CARDB domain-containing protein, from a Planctomycetota bacterium: MYNQAASRQSVTNGTNQFSPAMPMSGANTVRASVTVYNLGGATSLTVTFQSSNDLQNWMSETADTGFVVGTAFTAARTISNAYVRLMYTVVGTGTLVCAADVYSSQQ

Starting nanobody, numbered sequentially along the chain shown: EVQLVESGGGLVQAGGSLRLSCVASGIPIDDHLYAWYRQPPGNERDWVATIVRGKAFMADSVKGRFTVSRDNAKNTLYLQMNSLEPEDTATYYCWDPDKDIWGQGTLVTVSS

Computed backbone of the complex, before any changes:
Amino acid sequence: MYNQAASRQSVTNGTNQFSPAMPMSGANTVRASVTVYNLGGATSLTVTFQSSNDLQNWMSETADTGFVVGTAFTAARTISNAYVRLMYTVVGTGTLVCAADVYSSQQ
Amino acid sequence: EVQLVESGGGLVQAGGSLRLSCVASGIPIDDHLYAWYRQPPGNERDWVATIVRGKAFMADSVKGRFTVSRDNAKNTLYLQMNSLEPEDTATYYCWDPDKDIWGQGTLVTVSS
């Protein structure tokens, strides 16, 4: 299953930005394709899957860090909760622009 | 509830050293991203350092003088500050983006 988490997301240092929540719908594994269009003075982007059952309390998976200009994939993460989202965090200063696409499957 | 508490700030002469601590309570801190920011008097909060998955990233202004480390057993993040300069005078904050929480800050004053 495929979900577009962001098409052109601005992420500023010292703040959290989140994708909309996406239902797992019986899947147990997620991965994201992350594209950074520009770093805006930042060192890199860190992307973290978060999961929840109530859409209010979120737990974080191991973060995927080191995204720079271009496209790369996160590691696959195992999710037991009903919903996931991405958290975007800048390493460094400034404001970067990115996109992300989430792929879910059952393993 | 998760809280972050900074400590270790104080008055120090230029060239001196301080170690700041950020203690997390409520939930263990592990492999997640944590950052140090500082706010000089009358200025905006500036990025100092980030630690994520055991990798440390430092602002150019502090690279080679400051280091960041983590003690998992104590749920504590450290900022070791060496060769302090008057420009390092600021309130230092730790940030946990996962919980969207900041500590209360600890003041560092570097006199010439």

No laboratory measurement lies behind this note: the structures and the binding outcomes alike are computational predictions.

## Candidate 1: P97A

The first swap, P97A, was made in the starting design, which served as the first reference. Its predicted affinity was flagged up, a plain gain. Residue 97 lies in CDR3. Pro97 had made a backbone hydrogen bond to the target's Asn16 and had rested against the target's Met87 and Thr89. Ala97 kept the hydrogen bond but gave up both side-chain contacts, while the binder's Trp95 gained contact with Asn16. The smaller residue may have let neighboring CDR3 residues settle better, though the contacts only hint at this. P97A was carried forward as the new reference.

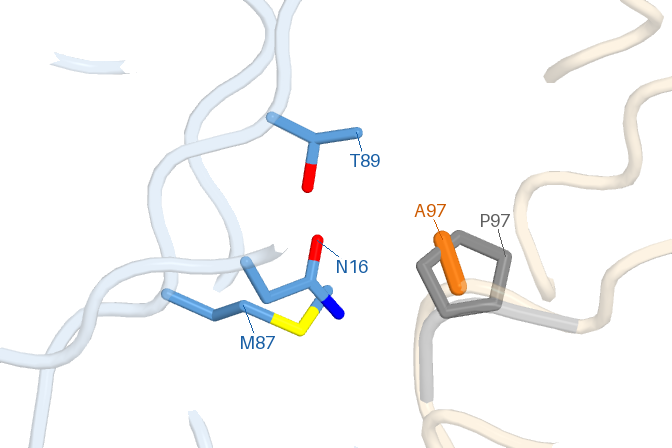
Close-up of P97A, with the old side chain in gray, the new one in orange and target residues Asn16, Met87 and Thr89 in blue. In every panel, a dashed line is a polar contact in that particular model; some don't hold up in repeat predictions, and the text doesn't count them.

## Candidate 2: D100L

The next swap, D100L, was also in CDR3. Upon this change, the complex was predicted to form far less readily than with the reference. Asp100 had sat at the edge of the interface, with only marginal contact to the target's Asn16. Leu100 reached further, touching the target's Thr15 and Asn16. Elsewhere, however, the binder's Tyr37 lost its contact with target Gly14, and Trp95 lost its contact with Asn16. A greasy side chain was probably a poor exchange for a charged one beside polar Asn16. The reference was unchanged.

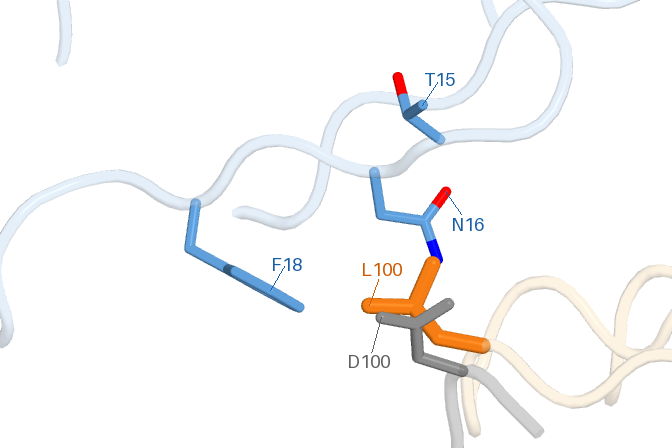
Close-up of D100L, with target residues Thr15, Asn16 and Phe18.

## Candidate 3: A97Y

A97Y returned to position 97, now alanine in the reference. Once the swap was made, the interaction with the target was predicted to be severely undermined. Ala97 had contributed a backbone hydrogen bond to the target's Asn16. For Tyr97 the prediction settled on no reliable arrangement, so its contacts cannot be described. Tyrosine is far bulkier than alanine, and this tightly placed part of CDR3 may simply have lacked room for it. The reference kept Ala97.

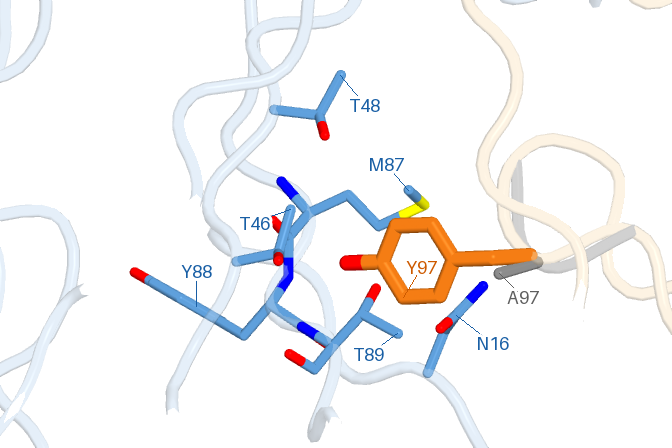
Close-up of A97Y, the variant laid onto the earlier design's pose, with target residues Asn16, Thr46, Thr48, Met87, Tyr88 and Thr89.

## Candidate 4: K99Q

K99Q changed another CDR3 residue. Introducing it gave no appreciable shift in predicted binding. In the reference, Lys99 had only a marginal contact with the target's Trp58, and Gln99 had no lasting contact with the target at all. The swap removed a positive charge but kept a long, polar side chain. With so little contact to lose, a neutral result was unsurprising, and it suggests that the charge itself mattered little. The reference stayed as it was, with Lys99.

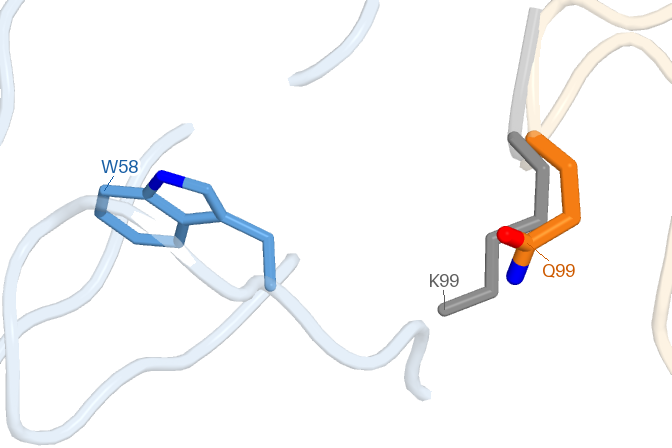
Close-up of K99Q, with target residue Trp58.

## Candidate 5: W95Q

W95Q replaced a large aromatic residue in CDR3 with a polar one. The variant was predicted to bind the target far less avidly than the reference. Trp95 had been one of the broadest contacts in the interface, lying against the target's Gly14, Thr15, Asn16 and Thr89. The model gave no dependable placement for Gln95, so what replaced those contacts is unknown. Glutamine lacks the wide aromatic surface of tryptophan, and losing that surface is the likeliest reason for the decline. The reference retained Trp95.

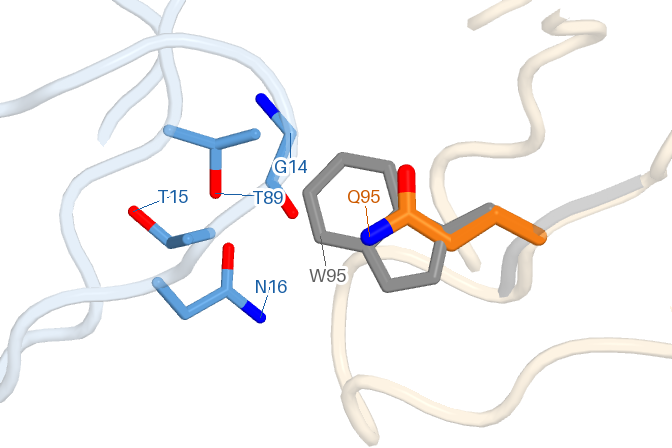
Close-up of W95Q, the variant laid onto the earlier design's pose, with target residues Gly14, Thr15, Asn16 and Thr89.

## Candidate 6: T50P

T50P moved to CDR2. Its predicted affinity was flagged down, and by a wide margin. Thr50 had sat against the target's Val91, a hydrophobic strand residue. With Pro50, the complex could not be modelled with any assurance, so the fate of that contact is unclear. Proline restricts the backbone more than threonine does, and this may have disturbed the local shape of CDR2. That remains an inference, since no trustworthy contacts were available to test it. The reference was not replaced.

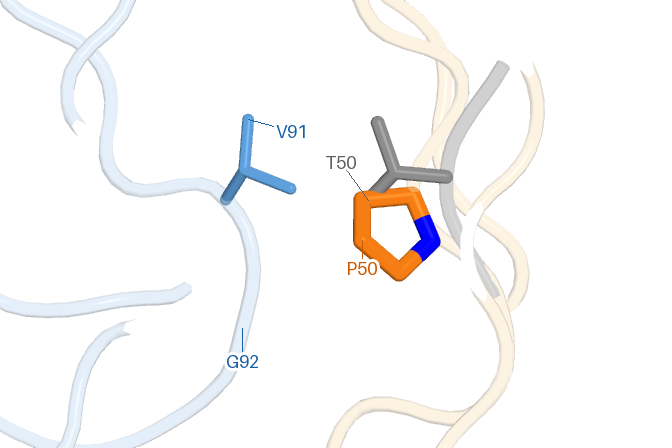
Close-up of T50P, the variant laid onto the earlier design's pose, with target residues Val91 and Gly92.

## Candidate 7: R53Y

R53Y altered a charged CDR2 residue. Upon the swap, the complex was predicted to form far less readily. Arg53 had touched the target's Thr62 and Ala63, and its side chain had hydrogen-bonded to the backbone of Ala63. It also sat near the target's Arg77, a like charge that should be mildly unfavorable. Tyr53 kept only the contact with Thr62. Removing the charge clash did not rescue the design, so the lost hydrogen bond and Ala63 contact probably mattered more. Arg53 stayed in the reference.

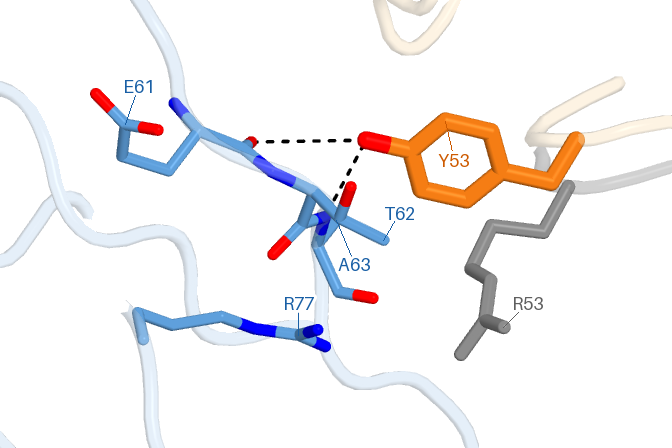
Close-up of R53Y, with target residues Glu61, Thr62, Ala63 and Arg77.

## Candidate 8: V52I

V52I was a conservative swap in CDR2, exchanging one hydrophobic residue for a slightly larger one. Once it was made, the interaction was predicted to be undermined, a plain loss but not among the severest. Val52 had touched the target's Thr65, and Ile52 touched the same residue. The listed contacts therefore do not explain the decline. One possibility is that the extra bulk of isoleucine fitted less comfortably. The reference kept Val52.

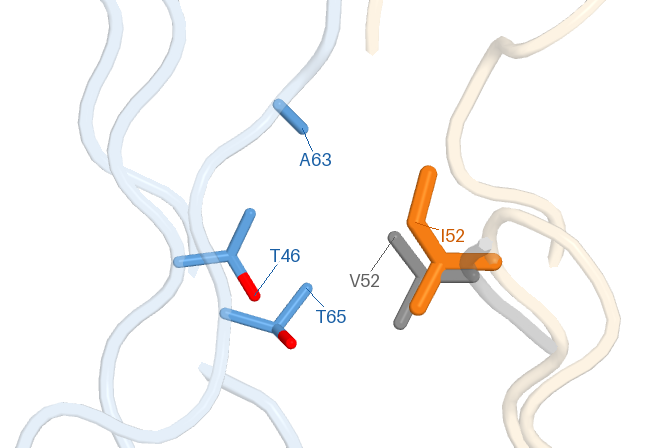
Close-up of V52I, with target residues Thr46, Ala63 and Thr65.

## Candidate 9: R53P

R53P tested position 53 again. Introducing it brought a large predicted decline in binding. Arg53's contacts with the target's Thr62 and Ala63, and its side-chain hydrogen bond to the Ala63 backbone, all disappeared, and Pro53 made no stable contact of its own. There were gains nearby: the binder's Lys55 hydrogen-bonded to target Thr65, and Asp100 touched target Asn16. Trp95, however, lost its contact with Asn16. Proline has no polar side-chain group to replace arginine's hydrogen bond, and the new contacts evidently did not compensate. The reference was unchanged.

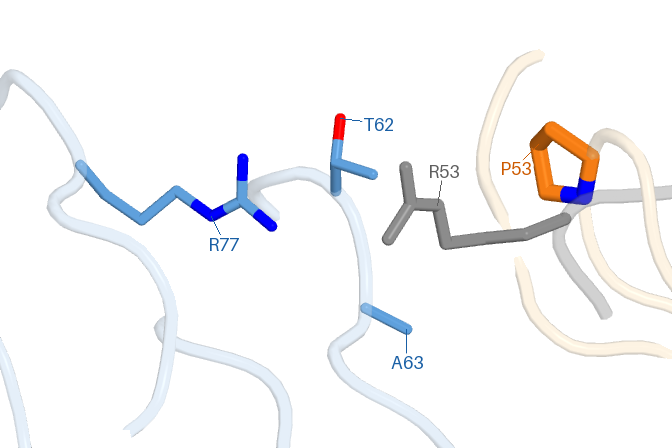
Close-up of R53P, with target residues Thr62, Ala63 and Arg77.

## Candidate 10: K99I

K99I returned to CDR3 position 99, where the reference still had lysine. The variant was predicted to bind the target far less avidly than the reference. Lys99 had made only slight contact with the target's Trp58, and no reliable pose emerged for Ile99. The contacts therefore offer little explanation for so large a drop. Since polar glutamine had been tolerated here, the hydrophobic character of isoleucine is a reasonable suspect, but no more than that. Lys99 remained in the reference.

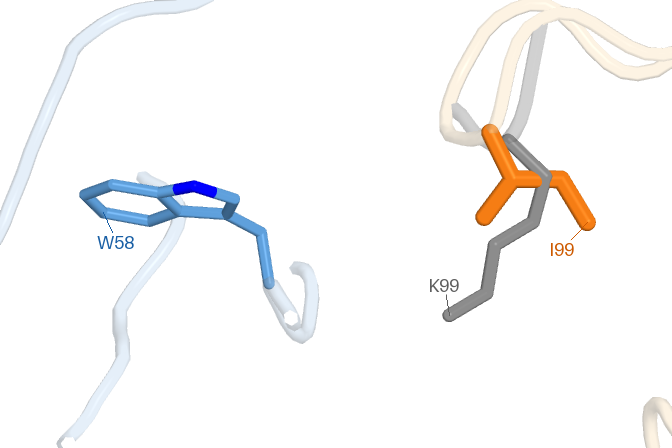
Close-up of K99I, the variant laid onto the earlier design's pose, with target residue Trp58.

## Candidate 11: D98T

D98T changed an acidic CDR3 residue to a smaller polar one. Its predicted affinity was flagged down, a plain decline. In the reference, Asp98 hydrogen-bonded to the target's Ser60 and also touched Met87. Thr98 kept the Met87 contact but lost the hydrogen bond to Ser60. Threonine is polar but uncharged, and it apparently could not take over aspartate's role. The loss of that bond is the simplest reading of the result. The reference kept Asp98.

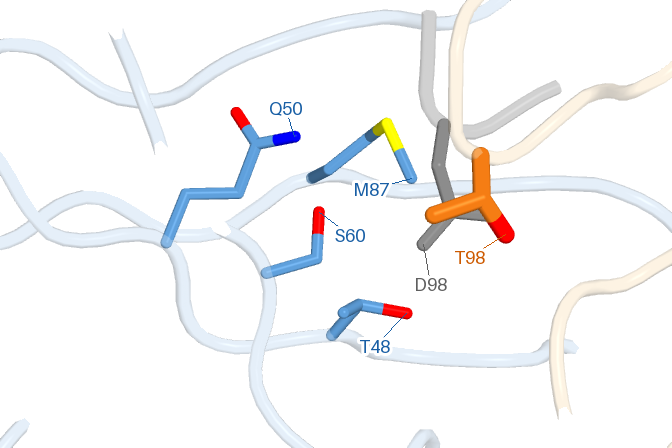
Close-up of D98T, with target residues Thr48, Gln50, Ser60 and Met87.

## Candidate 12: V52S

V52S put a small polar residue at CDR2 position 52. Upon the swap, the complex was predicted to form far less readily. Val52's contact with the target's Thr65 faded to a marginal one shared between Ala63 and Thr65. The binder's Arg53 also shifted: it gained a hydrogen bond to target Thr62, but lost the one to the Ala63 backbone and moved away from Arg77. Serine offers less hydrophobic surface than valine, which probably weakened this part of CDR2. The reference was not replaced.

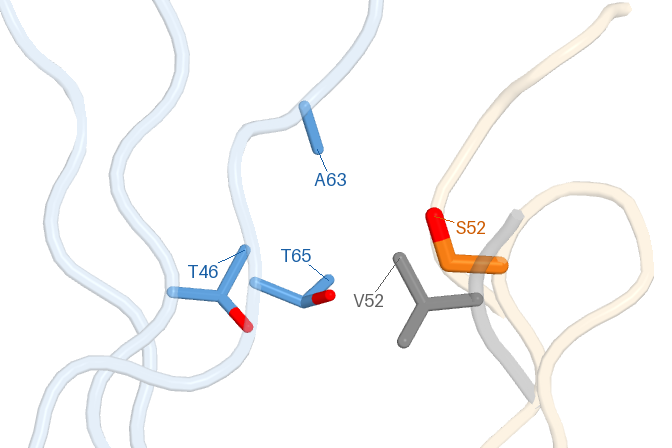
Close-up of V52S, with target residues Thr46, Ala63 and Thr65.

## Candidate 13: F57N

F57N exchanged an aromatic CDR2 residue for a polar one. Once it was made, the interaction was predicted to be badly undermined. Phe57 had lain against the target's Val91, pairing two hydrophobic side chains. Asn57 could not be placed with confidence, so its contacts are unknown. Asparagine is a poor partner for a hydrophobic surface, and the loss of the aromatic ring is the likely cause. Phe57 stayed in the reference.

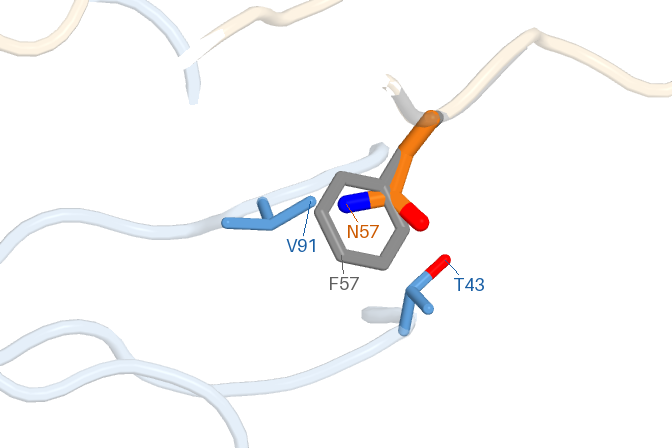
Close-up of F57N, the variant laid onto the earlier design's pose, with target residues Thr43 and Val91.

## Candidate 14: T50D

T50D placed an acidic residue at CDR2 position 50. Introducing it gave a large predicted decline in binding. On contacts alone this looks odd: Asp50 kept Thr50's contact with the target's Val91 and added a side-chain hydrogen bond to the backbone of Gly92. A likely reason is the negative charge, which is costly to bury beside hydrophobic Val91. An extra hydrogen bond did not guarantee a better prediction. The reference kept Thr50.

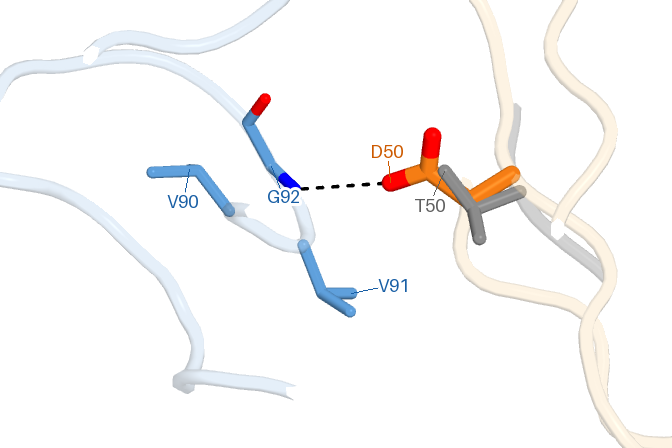
Close-up of T50D, with target residues Val90, Val91 and Gly92.

## Candidate 15: A97T

A97T tried a modestly larger residue at CDR3 position 97. The variant was predicted to bind the target far less avidly than the reference. Thr97 preserved the backbone hydrogen bond to the target's Asn16 and gained contact with Thr89. Meanwhile, the binder's Trp95 lost its own contact with Thr89. The added bulk may have displaced the more valuable tryptophan, consistent with a preference for a small side chain here. The reference still carried Ala97.

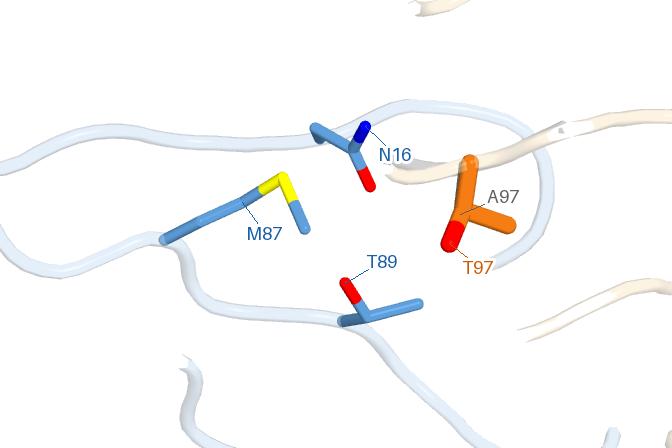
Close-up of A97T, with target residues Asn16, Met87 and Thr89.

## Candidate 16: D98Y

D98Y set a large aromatic residue at CDR3 position 98. Its predicted affinity was flagged down, and steeply. Asp98 had hydrogen-bonded to the target's Ser60 and touched Met87. Tyr98 still lay against Ser60, but without the hydrogen bond, and the Met87 contact was gone. Tyrosine brings bulk and no negative charge, so it probably could not reproduce aspartate's compact polar interaction. The reference was unchanged.

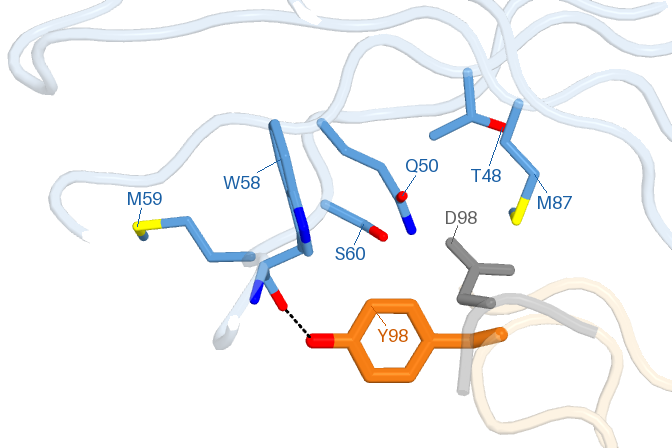
Close-up of D98Y, with target residues Thr48, Gln50, Trp58, Met59, Ser60 and Met87.

## Candidate 17: L33F

L33F swapped one hydrophobic residue for a larger, aromatic one in CDR1. Upon the change, the complex was predicted to form more readily, a plain gain. Leu33 had touched the target's Thr46 and Thr89. Phe33 kept both and extended to Val90 and Val91. The binder's Asp100 gained contact with target Asn16, while Trp95 lost its contacts with Asn16 and Thr89. The broader hydrophobic surface against the two valines probably outweighed those losses. L33F was carried forward, so the reference now held both Phe33 and Ala97.

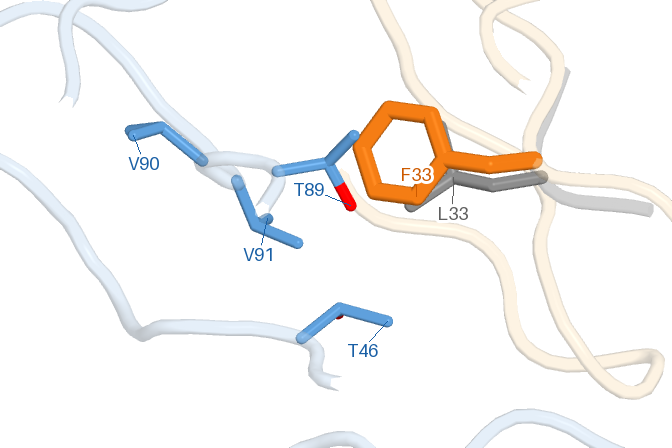
Close-up of L33F, with target residues Thr46, Thr89, Val90 and Val91.

## Candidate 18: D98S

D98S was made in the new reference. Once it was in place, the interaction was predicted to be severely undermined. Asp98's hydrogen bond to the target's Ser60 and its contact with Met87 were lost, and Ser98 instead made a backbone hydrogen bond to Gln50. The binder's Trp95 regained contact with target Asn16 and Thr89, while Asp100 lost Asn16. Serine is small and uncharged, and seems not to have replaced what aspartate supplied. The reference kept Asp98.

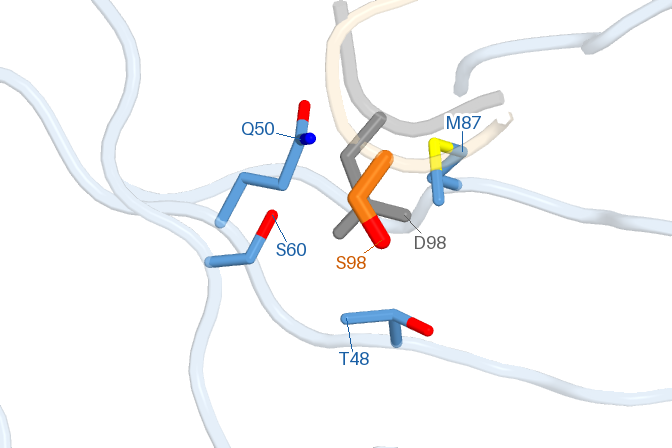
Close-up of D98S, with target residues Thr48, Gln50, Ser60 and Met87.

## Final design

The best design overall was the reference carrying P97A/L33F, predicted to bind far better than the starting nanobody: EVQLVESGGGLVQAGGSLRLSCVASGIPIDDHFYAWYRQPPGNERDWVATIVRGKAFMADSVKGRFTVSRDNAKNTLYLQMNSLEPEDTATYYCWDADKDIWGQGTLVTVSS

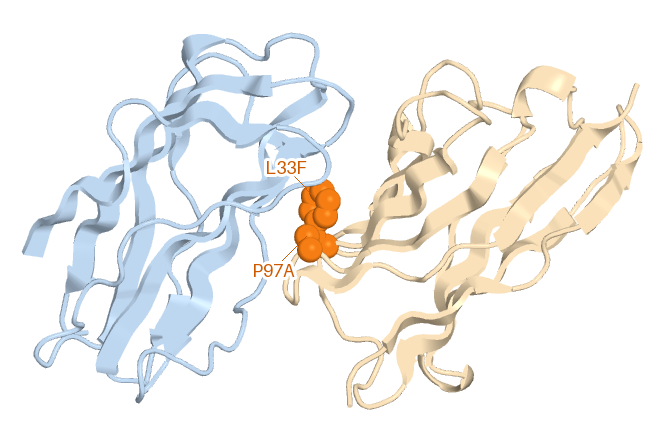
The whole final complex, with the target in pale blue, the binder in pale orange and the side chains that differ from the start shown as orange spheres.

## What this target wants from a binder

The predictions favor hydrophobic surface against the target's Val90 and Val91: phenylalanine at position 33, with Phe57 retained. Position 50 favors threonine over proline or aspartate, and position 52 favors valine over both larger isoleucine and polar serine.

Arg53 appears valuable for its contacts with Thr62 and Ala63 despite the nearby Arg77. In CDR3, the predictions favor a broad aromatic residue at 95, the small alanine at 97 and aspartate at 98, where threonine, tyrosine and serine all lost the hydrogen bond to Ser60. Position 99 tolerated lysine or glutamine but not isoleucine, and leucine was unfavorable at 100.

What to avoid, then, is bulk at 97, polar replacements for the aromatics at 57 and 95, and acidic charge at 50. New contacts alone are a weak guide: several candidates gained some and were still predicted to bind worse.